Substitutions in a minibinder against a Chloroflexus DUF7226 protein

The target was a DUF7226 domain-containing protein from Chloroflexus, possibly a single domain of it.

Target sequence: MMLTTADIPQADVLWDVARVAEAIARGRMTAEEIGAYLGAKGQRQGLYYMQAARIIGLIEISEQTETAQLTKFGLAFTRYNRADQRSALRRQLLRYEPTRSVIAALRNAPEGLSRNDVARILQQLAPLAESTAQRRASTVTAWLTEIGLADWRDDRLYYCGPSLPLPLPATPHNSASFAPGV

Starting binder sequence: MSRAEIEILLDLARDDEAFFASLTPEERRVLQRFMLFPSSSSSSSSGGSGDSSQREFDALLRDLAQKYLAARAQ

Structure prediction before any mutation:
């Protein structure tokens, strides 16, 4: 349980999260600008979609300037066609929390997970109120179904992704995989 | 109020559109920073040189959480 609420996404439309990268490539930098780019969303929704884009490694946000810029992955992503973008998003969801933890649970649950089960997993990862956990579970399950890693059957979510071991985990925070001993 | 309680309250507060609209520009920046940057203090080492900036931010988060509680009480 090492995450904060800022690490759990609330942005149901995965392809709009992908469009955050497009917005930044076109010179948008703030939550209000990004929200407007995504179809007249306001500043609050822009913040949620920026958070989601950061969570899956598309962008980084400077604390000093509070502006967004593309990561190396994000820049490459904006140049991919739709099929390659889909494959790239699949890989990010397998590597990044919280989707990685939910995927791991799905792979160990032949009976599937209810939406409430997913919300409980998110609450184990971060301090979330119940109503918030349910909304964040809606986001996570929407992402997994959109990208073909899970599917709903009779109100239970089942894993339908690859059976190979999960790739090495990643974090959106700087070079966490490089540990210089600080 | 514990840091975990503050985080839960601010998570509820950011999902409240009317409350968000009522905030001053400075208060919105505090909430925006909370939304975008994970709090390193929740996973916490006990020692932090340079802590005065973090303590100031934590105090602003606490004030904002208390403002939200007051707004809910009405």

Nothing was measured in a lab: every structure and outcome here is a computed prediction.

The first variant, Leu12Gly/Arg33Glu, used the starting binder as its template. Leu12, in the binder's first helix, had rested against target Ala129, while Arg33, in the third helix, had grazed target Glu63. The pair proved a heavy loser for predicted binding, and no reliable bound structure emerged. Glycine removes a side chain and tends to loosen helices, and glutamate could repel Glu63, but the two effects could not be separated.

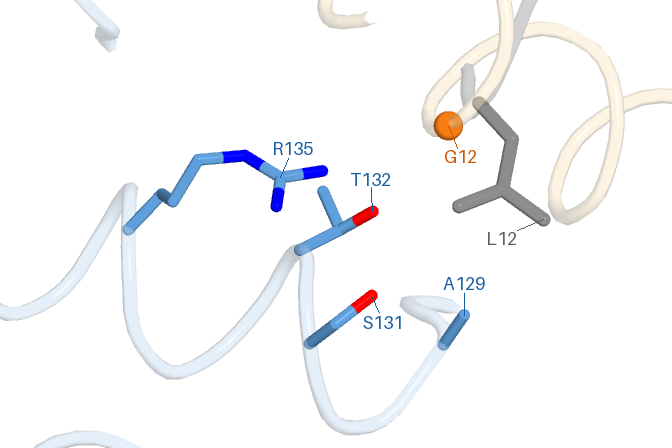
Leu12Gly near target Ala129, Ser131, Thr132 and Arg135, with the old side chain gray, the new one orange and target residues blue. In every panel, a dashed line is a polar contact in that particular model; the text goes by what most predictions agree on, which may be fewer bonds.

Asp11Leu changed a first-helix residue that had lain against target Thr5 and Thr132 and formed a salt bridge with target Arg136. In this variant, the binder's predicted hold was weaker, and its placement became uncertain. Leucine is close to aspartate in size but can neither pair with arginine nor hydrogen-bond through its side chain, which probably explains the loss.

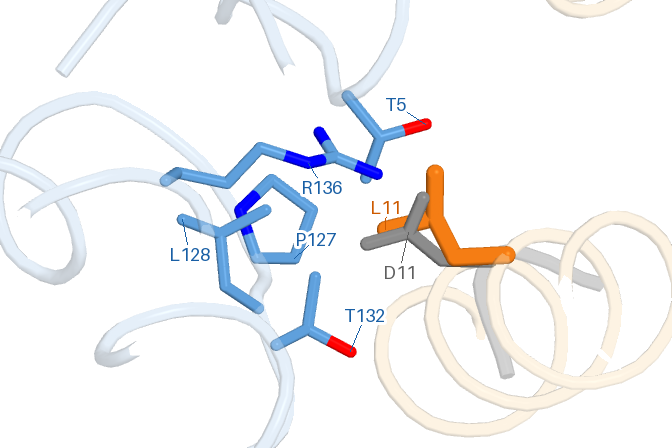
Asp11Leu, overlaid on the template's pose, with target Thr5, Pro127, Leu128, Thr132 and Arg136.

Next came Leu36His, in the binder's third helix, where leucine had nestled among target Leu47, Met50, Gln51 and Ile61. It hurt predicted binding and left no dependable pose to inspect. This patch is largely hydrophobic, so a polar, rigid imidazole ring probably suited it less than leucine did.

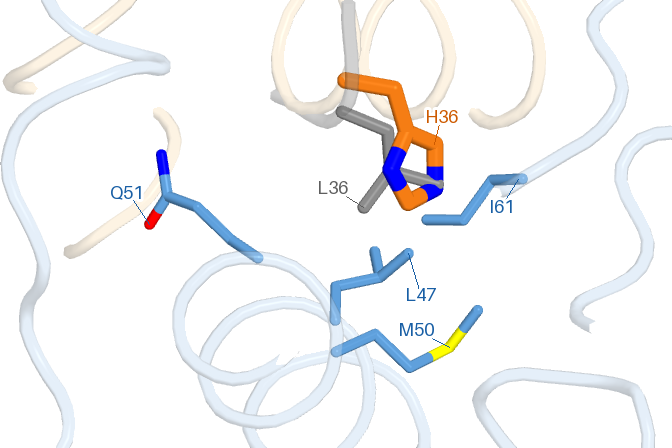
Leu36His, overlaid on the template's pose, with target Leu47, Met50, Gln51 and Ile61.

Ser39Gln altered a binder loop residue with no lasting target contact. Under this substitution, modelled binding was essentially unaffected, and the template stayed. The longer glutamine only brushed target Thr4, apparently too lightly to matter.

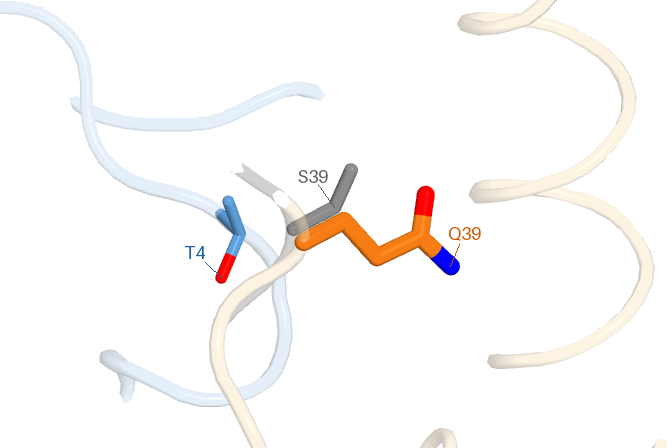
Ser39Gln beside target Thr4.

Arg33Gln/Ser42Gln replaced two binder residues at the margin of the interface: Arg33 had just reached target Glu63, and Ser42, in the fourth helix, had just reached target Thr4. When introduced together, they impaired predicted binding, and the binder had no trustworthy placement. Losing a positive charge near Glu63 may have contributed, but such faint contacts explain little, and neither substitution was tested alone.

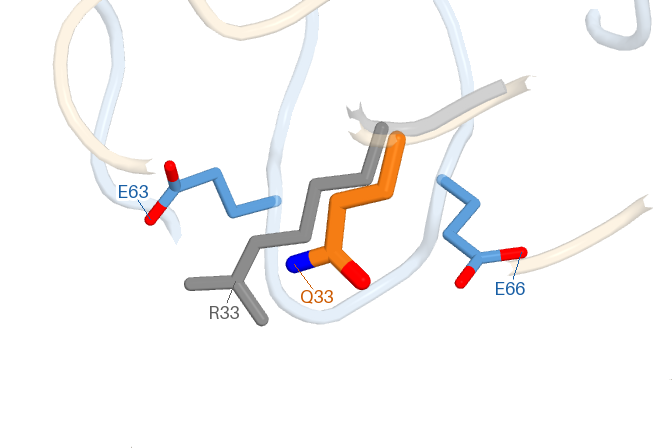
Arg33Gln with target Glu63 and Glu66.

Ser39Pro returned to the loop serine that had no consistent partner on the target. Compared with the template, predicted binding was better, and this variant became the new template. The proline made no stable contact either. Elsewhere, binder Glu7 and Phe34 settled against target Thr5, with Glu7 hydrogen-bonding to its backbone, while binder Leu36 lost touch with target Met50. Proline restricts the backbone and, directly after binder Pro38, may have stiffened the loop in a useful shape, which glutamine would not have done.

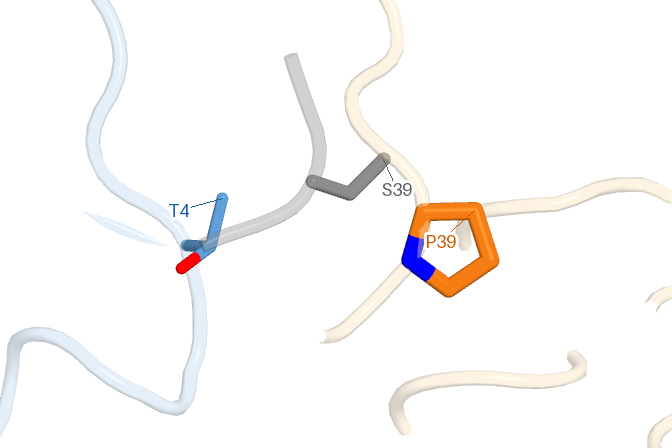
Ser39Pro near target Thr4.

Leu12Glu put an acidic side chain where the binder's leucine had leaned on target Ala129. It was a big winner for predicted binding and was carried forward. Glu12 still lay against Ala129. Binder Asp11 gained contact with target Leu128 and a hydrogen bond to the Ala129 backbone, while giving up one to target Thr5. Binder Glu7 picked up target Pro127, and binder Phe34 left Thr5. Glutamate may have kept enough hydrocarbon to cover Ala129 while its charge suited the arginine-bearing target helix nearby, although it formed no salt bridge itself.

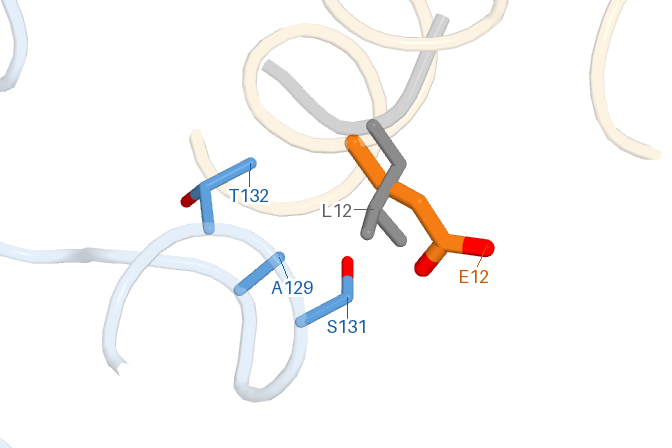
Leu12Glu with target Ala129, Ser131 and Thr132.

Asp11Ala shortened a binder residue that by now touched target Thr5 and Leu128, hydrogen-bonded to Thr132 and the Ala129 backbone, and paired with Arg136. In this variant, the computed grip on the target was weaker. Ala11 retained only Thr5, and binder Glu12 slipped off Ala129. Binder Asp15 took up a salt bridge with Arg136, evidently without making up the loss. As with leucine, the likely problem was the missing carboxylate.

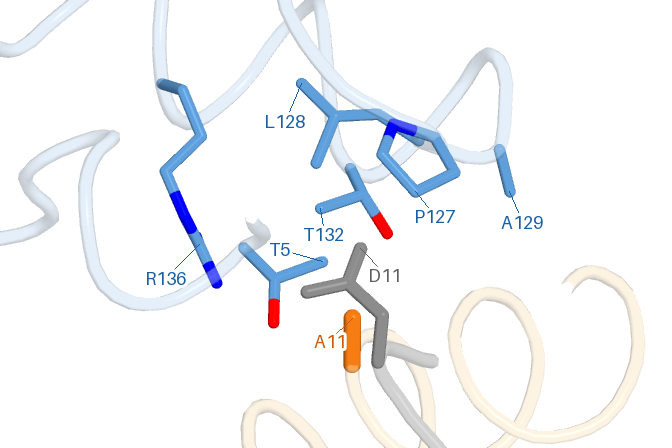
Asp11Ala with target Thr5, Pro127, Leu128, Ala129, Thr132 and Arg136.

Consider Asp15Asn, a turn further along the binder's first helix. The aspartate had hydrogen-bonded to target Gln10 and Tyr48, touched Thr132 and formed salt bridges with Arg44 and Arg135. The substitution hurt modelled binding. Asparagine preserved both hydrogen bonds and lay against Thr132 and Arg135, but the salt bridges disappeared, as did a hydrogen bond from binder Arg14 to Gln10. Because the two side chains are so similar in shape, the result points to a need for negative charge.

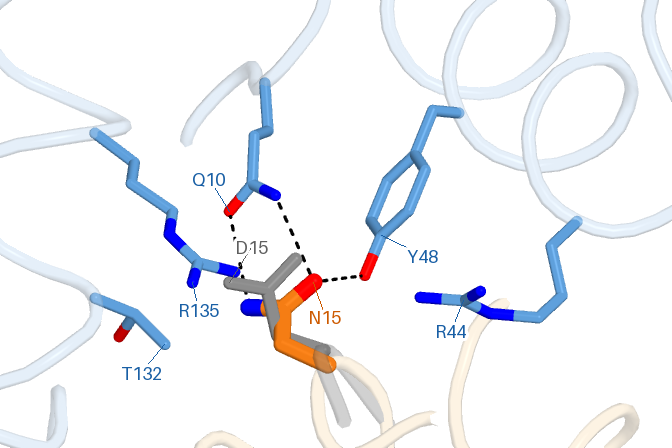
Asp15Asn with target Gln10, Arg44, Tyr48, Thr132 and Arg135.

Glu12Asp kept the charge but removed one methylene from the binder side chain that rested on target Ala129. Under this substitution, predicted binding was far worse. Asp12 hydrogen-bonded to target Ser131 instead of covering Ala129, and binder Glu7 lost its contacts with target Thr5 and Pro127. A few new contacts elsewhere did not compensate. Charge alone was therefore not enough: glutamate's reach, and perhaps its greater preference for helices, seemed to matter too.

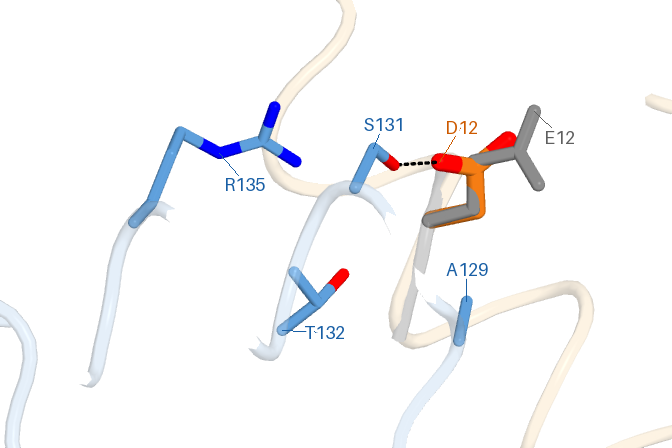
Glu12Asp with target Ala129, Ser131, Thr132 and Arg135.

Arg14Thr/Gln32Arg changed the binder's first and third helices together. Arg14 had hydrogen-bonded to target Gln10 and Tyr48, and through its backbone to Arg44, but sat close to the like charge of target Arg136. Gln32 had hydrogen-bonded to target Gln43 and lain against Leu47. When introduced into the binder, the pair improved predicted binding, and both entered the template.

Thr14 kept the bond to Gln10 and made backbone hydrogen bonds to Arg44 and Tyr48. Arg32 preserved the Gln43 and Leu47 contacts and added a salt bridge with target Glu66. Binder Phe20 gained packing on Gln43 and Leu47, and binder Arg33 on target Glu63, although binder Asp15 lost its links to Gln10, Arg44 and Thr132. Relieving one repulsion and adding one attraction could both have helped, so neither substitution can take sole credit.

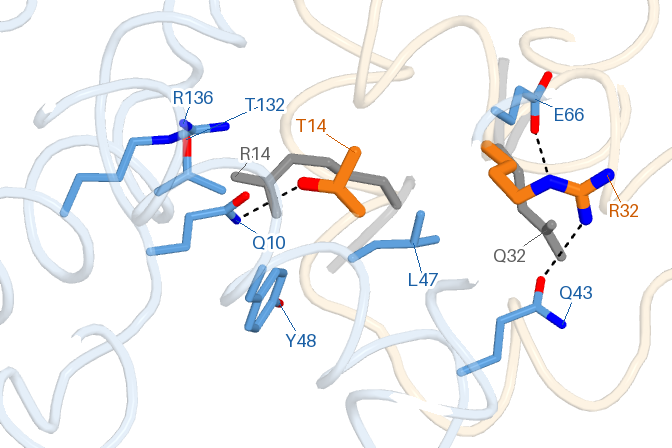
Arg14Thr/Gln32Arg with target Gln10, Gln43, Leu47, Tyr48, Glu66, Thr132 and Arg136.

Ala70Arg lay in the binder's fifth helix, where alanine had made no persistent contact with the target. Against the template, predicted binding was about equivalent, and the substitution was not kept. Binder Asp15 regained contact with target Thr132, but the arginine found no partner, probably because it was too far from the interface.

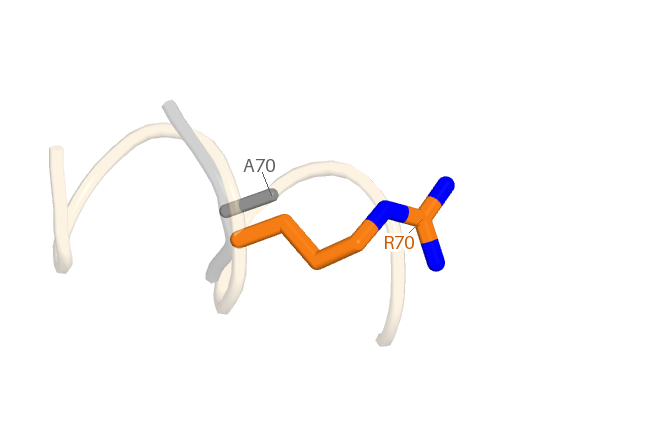
Ala70Arg, with no target residue close enough to be drawn.

In Arg33Leu/Ser41Ala, the binder gave up an arginine that now formed a salt bridge with target Glu63, and a fourth-helix serine with no regular contact. The pair was roughly neutral for predicted binding and was not adopted. Leu33 lay against target Glu66, Ala41 remained free, and the binder shifted. Its Asp11 lost target Leu128, Ala129 and Thr132 but gained a backbone hydrogen bond to Arg136, while its Glu7 engaged target Thr4 and Thr5. The Glu63 salt bridge thus seemed dispensable here, perhaps because new contacts offset it.

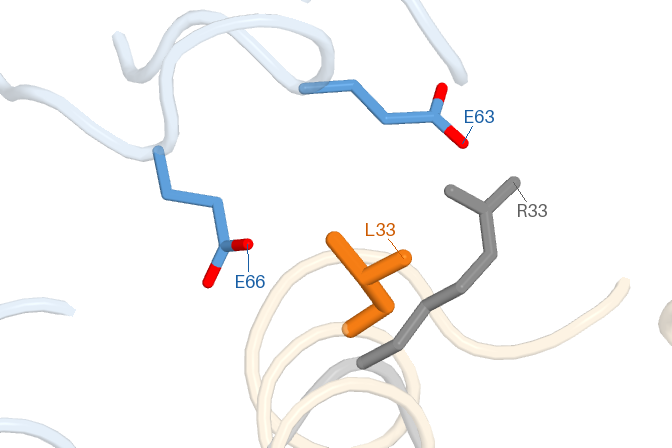
Arg33Leu with target Glu63 and Glu66.

Phe20Val/Arg33Glu replaced that same arginine, the partner of target Glu63, along with a phenylalanine in the binder's second helix that had spread across target Gln43, Arg44 and Leu47. In this variant, the predicted hold was much weaker. Val20 scarcely reached Arg44, and Glu33 sat near the like charges of target Glu63 and Glu66. Binder Thr14 also lost hydrogen bonds, and binder Glu17 stopped packing on Arg44. Lost aromatic packing and charge repulsion were both plausible causes. Both variants containing Arg33Glu fared far worse, but each carried a second substitution.

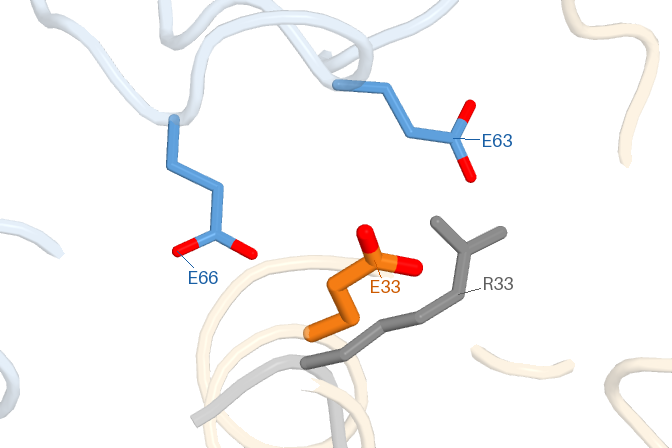
Arg33Glu with target Glu63 and Glu66.

Ser41Ala/Ser42Gly involved two serines in the binder's fourth helix, neither of which had held a contact in the template. The pair made no real difference to predicted binding and was left behind. Ala41 merely skimmed target Met2, and Gly42 found no lasting partner, suggesting that these hydroxyl groups contributed little.

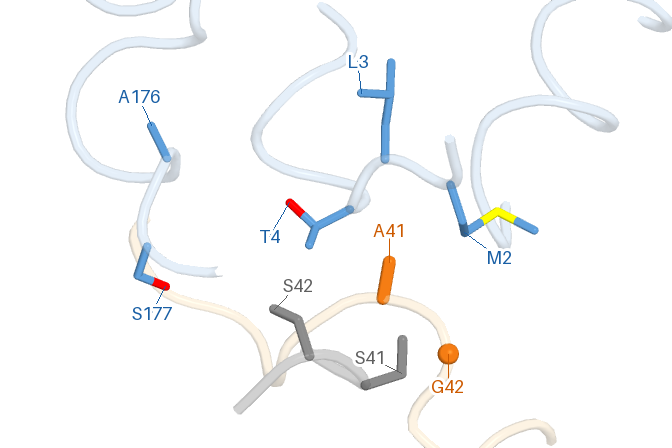
Ser41Ala/Ser42Gly with target Met2, Leu3, Thr4, Ala176 and Ser177.

Asp11Thr/Phe37Tyr combined changes in the binder's first helix and the loop after its third. Asp11 had engaged target Thr5, Leu128, Ala129, Thr132 and Arg136, while Phe37 had lain along target Ile61, Ser62 and Glu63. Under this pair, predicted binding was worse, so the template stood. Tyr37 kept its packing and added a hydrogen bond to the Ser62 backbone. Thr11 touched and hydrogen-bonded to Thr5 alone, and binder Arg32 loosened from target Gln43 and Glu66. The earlier results at position 11 make the lost carboxylate the likelier cause, though tyrosine's own effect remained unknown.

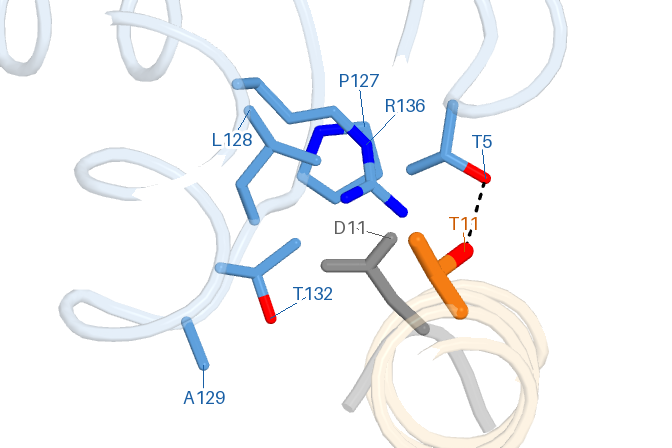
Asp11Thr with target Thr5, Pro127, Leu128, Ala129, Thr132 and Arg136.

The best design overall carried Leu12Glu/Arg14Thr/Gln32Arg/Ser39Pro. It was predicted to bind far better than the starting binder, with a confidently modelled interface.

Final binder sequence: MSRAEIEILLDEATDDEAFFASLTPEERRVLRRFMLFPPSSSSSSSGGSGDSSQREFDALLRDLAQKYLAARAQ

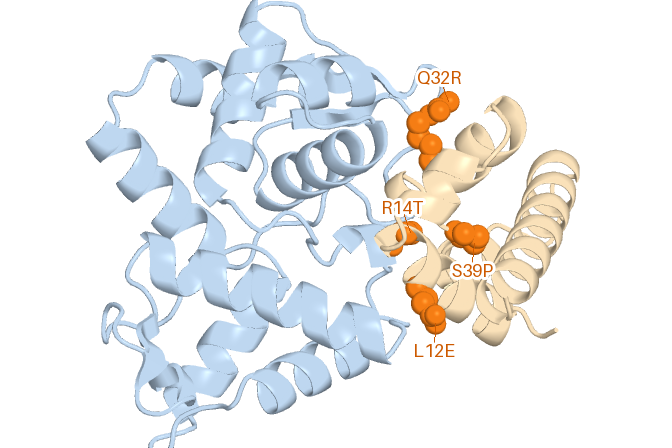
The final complex, with the target pale blue, the binder pale orange and side chains that differ from the start shown as orange spheres.

For this target, the predictions favor an acidic first helix on the binder: aspartate at 11 for target Arg136 and Thr132, aspartate at 15 for target Arg135, and glutamate at 12, which outperformed both leucine and aspartate. They also favor threonine at 14 together with arginine at 32, removing a positive charge near target Arg136 and placing one beside target Glu66.

The modelled packing rested on binder Phe20, Met35 and Leu36 around target Leu47, Phe37 along target Ile61, and Ile8 against target Pro127 to Ala129. Binder Glu17 added a salt bridge with target Arg44, though it, Ile8 and Met35 were never varied. Proline was favored at binder position 39, probably for loop shape, while positions 41, 42 and 70 offered no gain. The predictions argue against removing the charge at 11 or 15, shortening the side chain at 12, or putting histidine at 36. Less certainly, since these came only in pairs, they discourage a small residue at 20 and an acid at 33, beside target Glu63 and Glu66.